# Minibinder swaps against a thymidylate synthase

The site on this thymidylate synthase, from an unclassified Acidobacteriota bacterium, mixes greasy and charged chemistry. Its strands expose aliphatic and aromatic side chains close to an arginine and several acids, so a binder has to cover the nonpolar surface while leaving the polar groups with partners or access to water.

Target sequence: MLLEDSLEISEDAVYRELDGEAVLLNLDTGIYFGLNGTGTRIWNLIAQHGTLQRVLDAMAEEYDASPHSLENDLLQLACQLSEKGLVRVAQIPDRVGDGETR

Starting minibinder, 80 residues: SNHLMYEKNPGEGKPPEQFMSLRMKEMLLSLALEIIEKEAPEKLPRVERLVEEFYENYDDPVKTIEIAREVVRIVREAVQ

Here is the predicted structure of the unmutated complex.
């Protein structure tokens, strides 16, 4: 998982947010997960932004933590969400969105 | 770090739904009602009764876990 990646929320993922926390359900597997306040905010940023770099930039404006720490937290959560089938790397290849027109 | 995704089991095994709070189960039931109303409204009376049973047994952790599992099973059947 790289910062130039864009993520899509899986069509199997459904969620409900209440008071800044969330529950996620993977309809394909029947497994569900809780996200705390910070995890829920990251989930919403992933849904709104194009790349993980843009998500990280938004996090840096909202949280008083080192950029390195925020990057590690973001990438770790993104990998966990991908492994659980809740997100995937966007159908548009990362190279098309940026890299190949370098 | 360890505060981003709640359901990580610290022990061995993988019983993630056993560690969800009652609040998380309430959110799950609310989500289930929305899905059932949209995808399988004929199942709505059954799910509504399970939600009622959840609140009637709110102080019973075994019963609330059983209800959440049954609701998820019904939702999955409805969307297959």
């Amino acid at each position: 998982m790289l910062l130039e990646d864009s993520l899509e929320i899986s069509e199997d993922a459904v969620y409900r947010e209440l008071d800044g926390e969330a529950v996620l359900l993977n309809l394909d597997t029947g497994i569900y997960f809780g996200l705390n306040g910070t995890g829920t905010r990251i989930w919403n940023l992933i849904a709104q932004h194009g790349t993980l770099q843009r998500v990280l930039d938004a996090m840096a404006e909202e949280y008083d933590a080192s950029p390195h720490s925020l990057e590690n937290d973001l990438l770790q959560l993104a990998c966990q969400l991908s492994e659980k089938g809740l997100v995937r790397v966007a159908q548009i290849p990362d190279r098309v969105g940026d890299g190949e027109t370098r | 770090s360890n505060h981003l995704m709640y359901e990580k089991n610290p022990g061995e095994g993988k019983p993630p739904e056993q560690f969800m709070s009652l609040r998380m189960k309430e959110m799950l039931l609310s989500l289930a009602l929305e899905i059932i109303e949209k995808e399988a409204p004929e199942k709505l009376p059954r799910v509504e009764r399970l939600v009622e049973e959840f609140y009637e047994n709110y102080d019973d952790p075994v019963k609330t876990i059983e209800i959440a599992r049954e609701v998820v099973r019904i939702v999955r059947e409805a969307v297959q």

All structures and binding effects here are computed, and none is measured. Each trial makes a swap in the incumbent, the best design so far, and is judged against it.

## Trial 1: Leu31→Val

Leu31, on the binder's first helix, lies against target Val14, Tyr15 and Arg16. With valine here, predicted binding is weaker, and leucine stays. The variant has no reliable modelled pose. Valine is shorter and less suited to helices, so it may fail to reach across this strand.

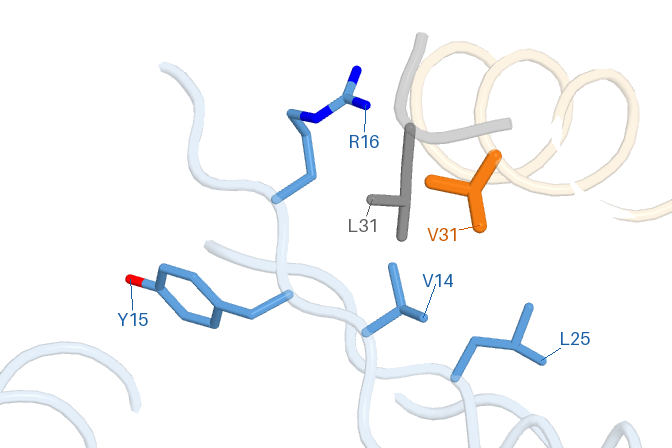
Leu31→Val beside target Val14, Tyr15, Arg16 and Leu25, with the old side chain gray, the new one orange and target residues blue. Dashes in these pictures mark polar contacts in a single prediction; a bond that most other predictions lack is treated as absent in the text.

## Trial 2: Met27→Tyr

The binder's Met27 nestles among target Arg16, Glu17, Leu18, Ala22 and Val23. The tyrosine variant is a poorer predicted binder and is dropped. Its placement is uncertain, but a rigid ring probably fits badly where a flexible thioether can follow the surface.

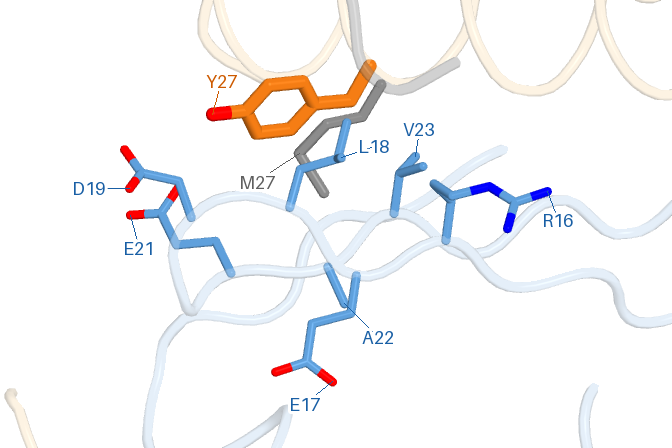
Met27→Tyr among target Arg16 to Asp19 and Glu21 to Val23.

## Trial 3: Arg76→Asn

From the binder's third helix, Arg76 hydrogen-bonds to the backbone of target Leu27 and Asp28 and rests on Thr29 and Gly30. Predicted affinity is far lower with asparagine, so arginine remains. No dependable pose emerges. Asparagine can also donate hydrogen bonds, but likely lacks the length to bring them to this loop.

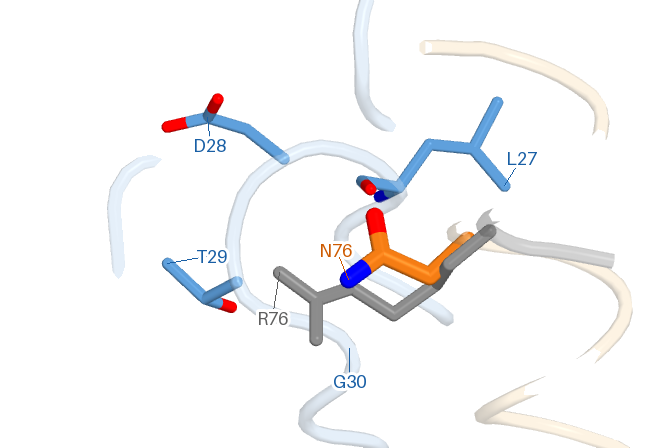
Arg76→Asn at the target loop from Leu27 to Gly30.

## Trial 4: Ile35→Phe

Ile35, on the binder's first helix, touches target Val14. The predicted effect of phenylalanine is negative, and the incumbent stands. The complex cannot be modelled with confidence; the ring may be too bulky for this small nonpolar contact.

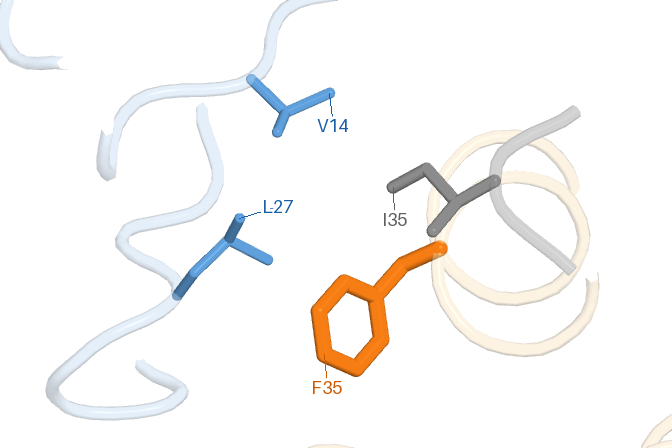
Ile35→Phe near target Val14 and Leu27.

## Trial 5: His3→Pro

His3, in the binder's N-terminal loop, uses its backbone to hydrogen-bond to target Asn36. Proline leaves predicted binding about the same and is not adopted. The bond persists, which suggests that the side chain matters little in this pose.

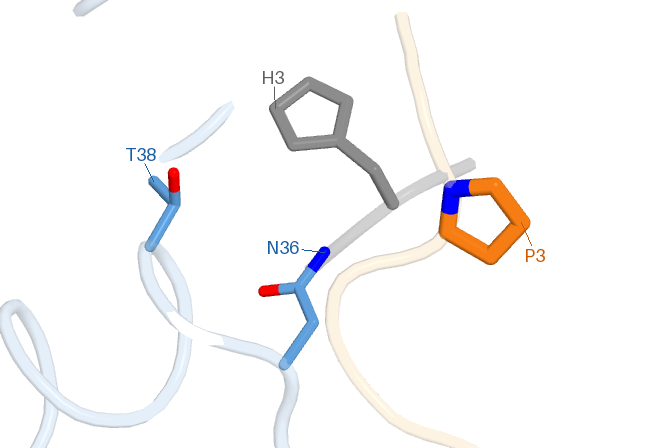
His3→Pro next to target Asn36 and Thr38.

## Trial 6: Arg23→Glu

Arg23, on the binder's first helix, forms salt bridges with target Asp19 and Glu21. Reversing its charge gives lower predicted affinity, and arginine is kept. No trustworthy pose is available, but repulsion between the new carboxylate and the target's acids is a likely cause.

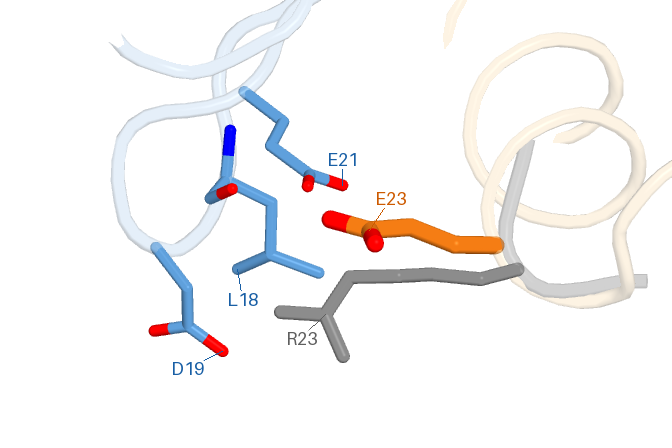
Arg23→Glu, with the variant laid onto the earlier design's pose, near target Leu18, Asp19 and Glu21.

## Trial 7: Glu34→Asp

Farther along the same binder helix, Glu34 makes a salt bridge with target Arg16. The aspartate variant is a better predicted binder and becomes the incumbent. Asp34 keeps the same partner, so the contacts alone do not explain the gain. Perhaps the shorter acid gives up less freedom on pairing.

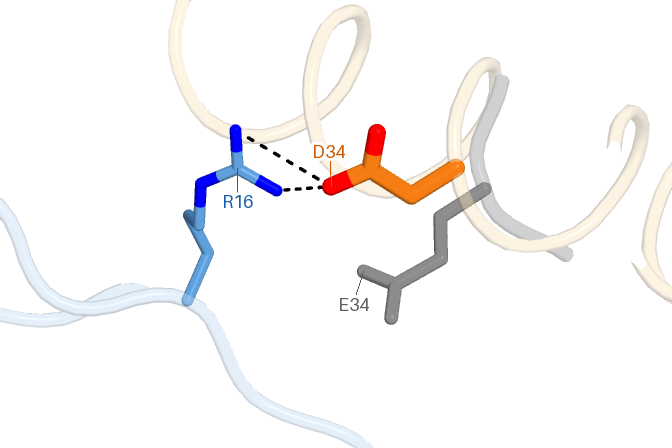
Glu34→Asp opposite target Arg16.

## Trial 8: Leu4→Ile

The incumbent's Leu4 shares a backbone hydrogen bond with target Asn36 and touches Thr38, Gly39, Asp73 and Leu77. Predicted affinity is essentially unchanged with isoleucine, and leucine stays. The pose shifts, Ile4 has no lasting contact, and binder His3 and Tyr6 lose their bonds to target Asn36 and Gly34, respectively. This loop arrangement therefore seems dispensable.

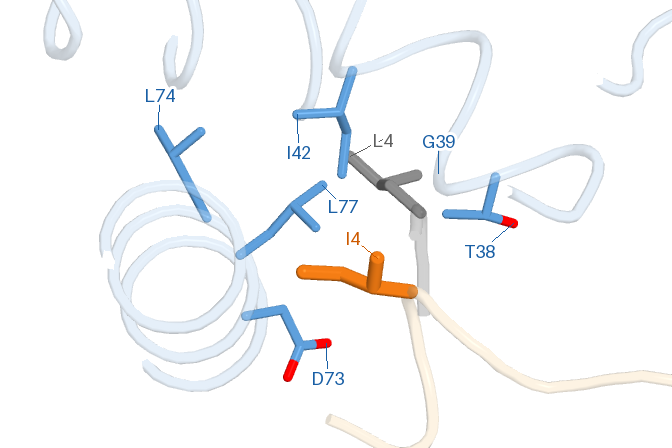
Leu4→Ile, with the old binder laid onto the new pose, near target Thr38, Gly39, Asp73 and Leu77.

## Trial 9: Pro10→Met

Pro10 sits in the binder's loop without a consistent target partner. Methionine makes predicted binding weaker and is discarded. In a shifted pose, Met10 takes over the former place of Leu4, bonding to the backbone of target Asn36 and contacting Thr38, Gly39, Ile42, Asp73 and Leu77. Binder Leu4 moves to target Glu62 and Tyr63. Rearranging the loop and losing proline's rigidity may cost more than these contacts repay.

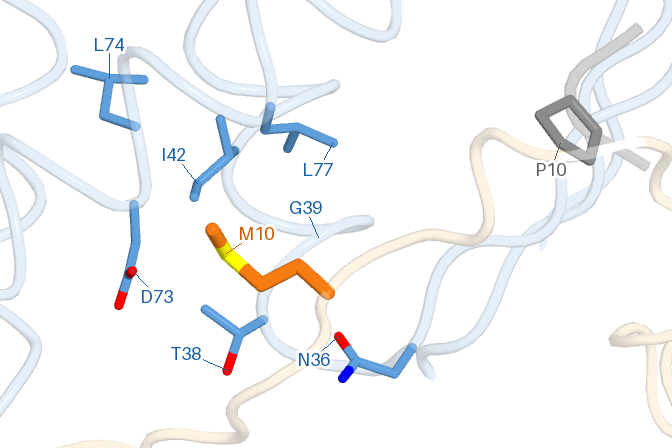
Pro10→Met, with the old binder overlaid on the new pose, beside target Asn36, Thr38, Ile42, Asp73 and Leu77.

## Trial 10: Tyr6→Phe

Binder Tyr6 pairs backbone to backbone with target Gly34 and leans on Gly34 and Leu35. Removing its hydroxyl has a neutral predicted effect, so the incumbent holds. Phe6 keeps the backbone bond and touches target Leu35, Leu77 and Gln80, while binder Leu4 loses its bond to target Asn36. The hydroxyl appears unnecessary.

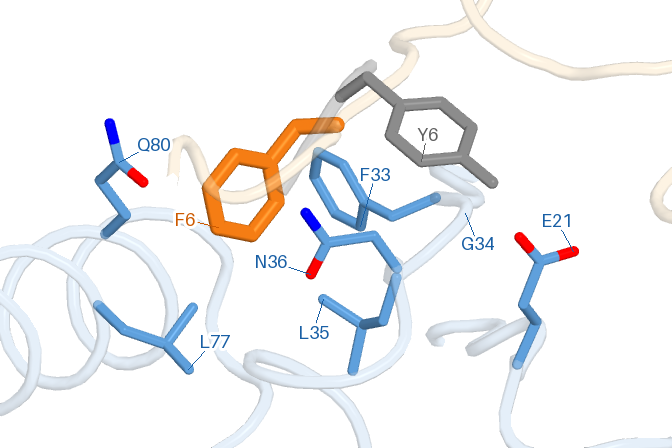
Tyr6→Phe among target Phe33 to Asn36, Leu77 and Gln80.

## Trial 11: Ile35→Phe

This swap recurs with Asp34 now next door, and binder Ile35 still touches target Val14. Predicted binding is far weaker, and isoleucine is retained. Again no convincing pose results. Losses in both backgrounds suggest that the ring itself is the problem.

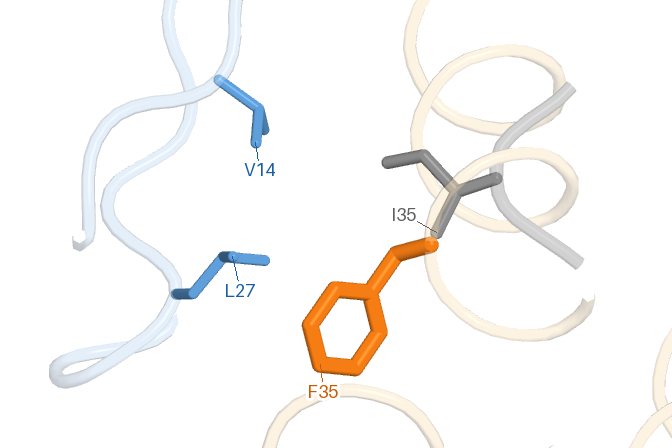
Ile35→Phe shown with target Val14 and Leu27.

## Trial 12: Leu31→Ala

Binder Leu31 still covers target Val14, Tyr15 and Arg16. Trimming it to alanine yields a much poorer predicted binder, which is set aside. The variant cannot be placed reliably. As with valine, lost reach is the likely cause, since a methyl group would cover little of the strand.

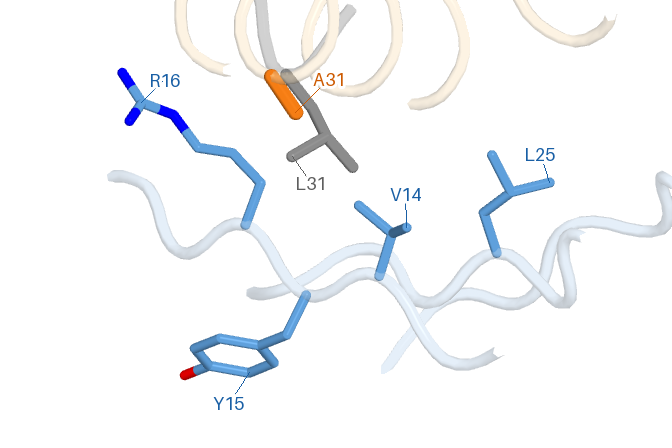
Leu31→Ala against target Val14, Tyr15, Arg16 and Leu25.

## Trial 13: Leu4→Gln

Binder Leu4 bonds to the backbone of target Asn36 and sits among Thr38, Gly39, Asp73 and Leu77. With glutamine, predicted affinity is lower, so leucine remains. The pose shifts and Gln4 finds no stable partner. Binder Met5 leaves target Phe33 and Leu35, and binder His3 loses its bond, although Met24 gains contact with target Glu21. Because isoleucine also disengages, without penalty, the cost may lie in glutamine's polarity or the wider rearrangement.

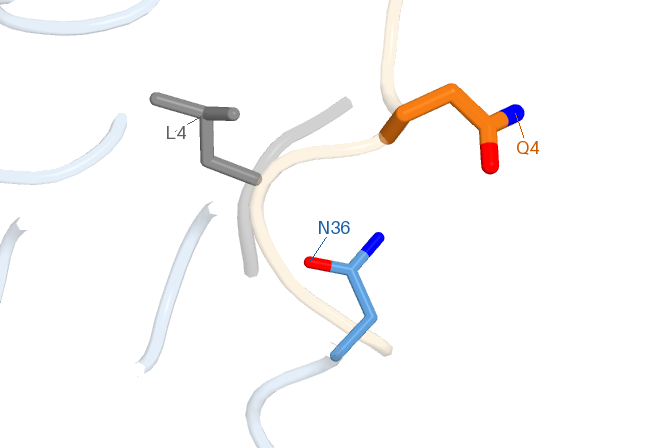
Leu4→Gln, with the old binder laid onto the new pose, near target Asn36.

## Trial 14: Met24→His

Met24, on the binder's first helix, contacts target Val23 and Gly34. The predicted effect of histidine is positive, and the swap is carried forward. His24 stays against Gly34 and adds hydrogen bonds to target Glu21 and the backbone of Leu35. The pose shifts, releasing binder His3 and Leu4 from their bonds to target Asn36, and binder Met5 from target Phe33. Polar bonds made from a helix plausibly outweigh those loop contacts.

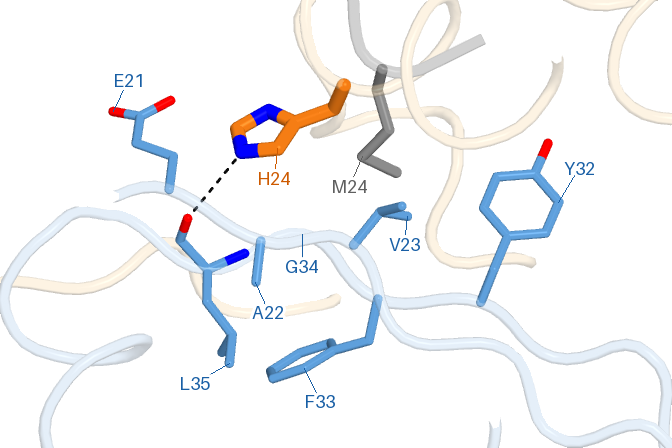
Met24→His between target Glu21 to Val23 and Tyr32 to Leu35.

## Trial 15: Leu31→Met

In the new incumbent, Leu31 again rests on target Val14, Tyr15 and Arg16. Predicted binding is weaker with methionine, which is not kept. In a shifted pose, Met31 trades target Tyr15 for Leu25, and binder Arg23 gains a salt bridge with target Glu21. Together with valine and alanine, this suggests that leucine's shape matters as well as its size.

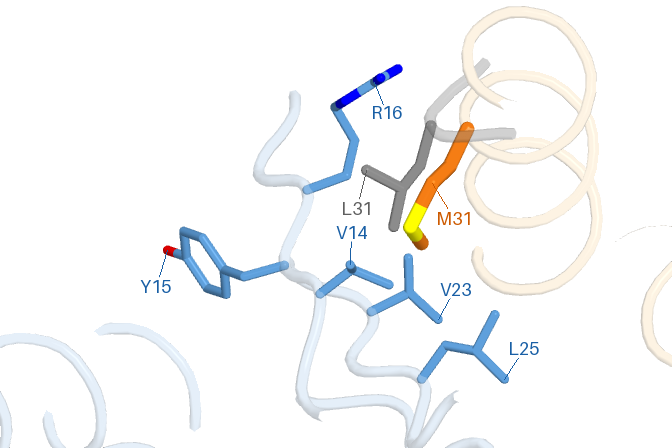
Leu31→Met beside target Val14 to Arg16, Val23 and Leu25.

## Trial 16: Ile65→Glu

Ile65, on the binder's third helix, makes no persistent contact with the target. Glutamate gives higher predicted affinity and joins the incumbent. Glu65 hydrogen-bonds to target Tyr32, and as the pose adjusts, binder Arg23 gains a bond to the backbone of target Leu18. A carboxylate is a good acceptor for a tyrosine hydroxyl, though either new bond could contribute.

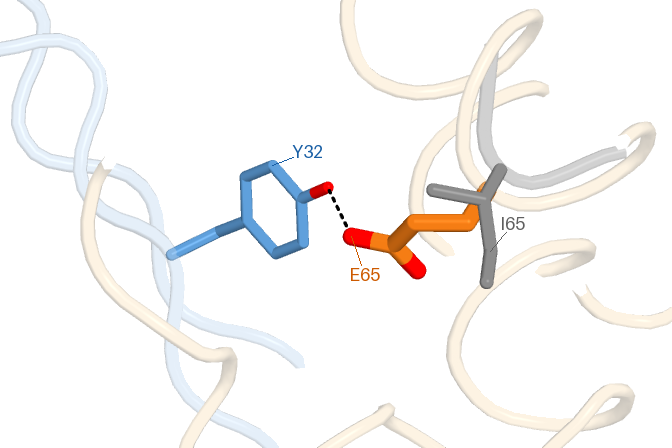
Ile65→Glu next to target Tyr32.

## Trial 17: Lys8→Tyr

Lys8, in the binder's loop, has no regular partner on the target. The tyrosine variant is a poorer predicted binder, and lysine stays. Tyr8 lies against target Tyr32 and pairs with its backbone, while a pose shift brings binder His3 to target Asn36 and binder Leu4 to target Thr38 and Gly39. These added contacts do not explain the loss.

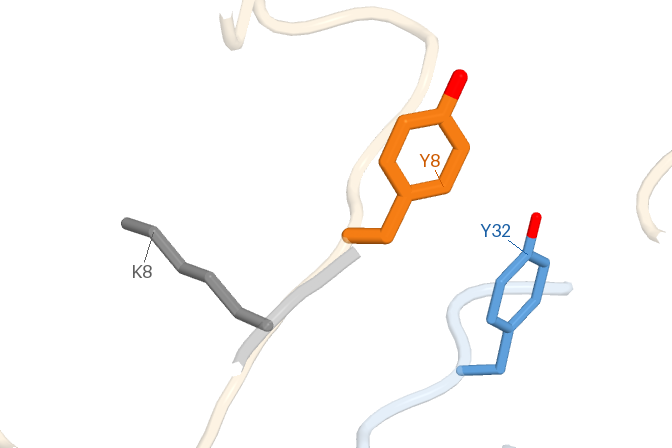
Lys8→Tyr, with the old binder superimposed on the new pose, at target Tyr32.

## Trial 18: Val75→Tyr

Val75, on the binder's third helix, only grazes target Leu27. The predicted effect of tyrosine is negative, so valine is retained. Tyr75 reaches target Leu25 and Leu27, and binder His24 gains a bond to the backbone of target Ala22. However, the pose shifts, and binder Met20, Met27 and Leu28 lose target Val23, Arg16 and Leu25, respectively. The ring may pry the central packing apart.

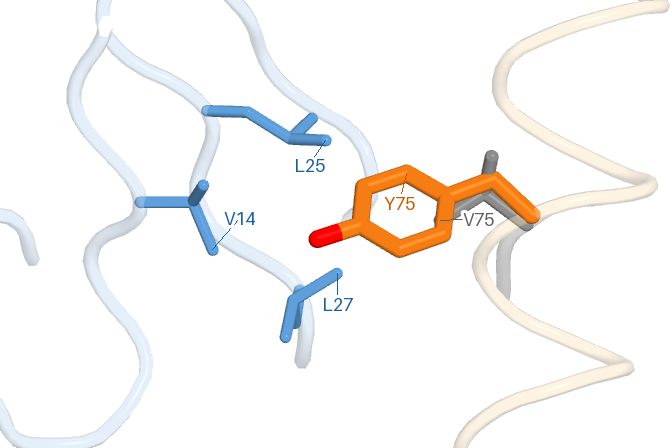
Val75→Tyr near target Val14, Leu25 and Leu27.

## The final design: Glu34→Asp, Met24→His and Ile65→Glu

The best design is the incumbent from trial 16. It is a far better predicted binder than the start, and its interface is modelled with confidence.

Final sequence: SNHLMYEKNPGEGKPPEQFMSLRHKEMLLSLALDIIEKEAPEKLPRVERLVEEFYENYDDPVKTEEIAREVVRIVREAVQ

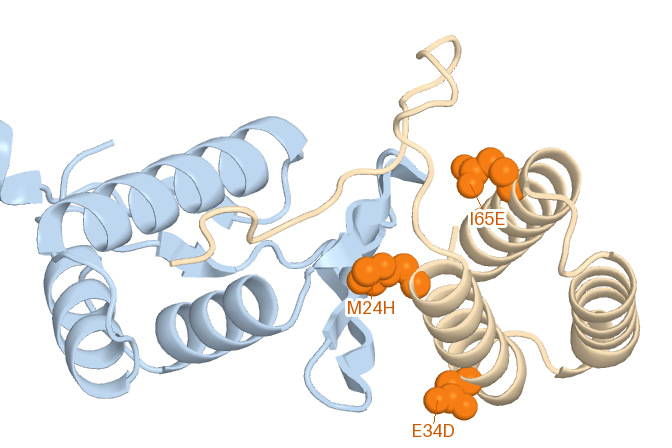
The whole final complex, with the target pale blue, the binder pale orange and side chains that differ from the start as orange spheres.

## What this target wants

The predictions favor a closely fitted nonpolar center, with binder Met27 and Leu31 on the target's strands around Arg16. Binder Met20, Leu28 and Val72, none of them varied, cover the patch formed by target Val23, Leu25 and Tyr32.

Around that center they favor polar side chains of matching charge and reach. Binder Arg23 serves target Asp19 and Glu21, and the short acid Asp34 serves target Arg16. Binder His24 bonds to target Glu21 and the Leu35 backbone, Glu65 to target Tyr32, and the long Arg76 to the target backbone at Leu27 and Asp28.

The predictions disfavor aromatic rings at binder positions 27, 35 and 75, smaller or more flexible replacements for Leu31, an acid at 23 and a short amide at 76. Swaps in the N-terminal loop are neutral or negative in the models even when they add contacts, and every predicted gain comes from a polar side chain on a helix.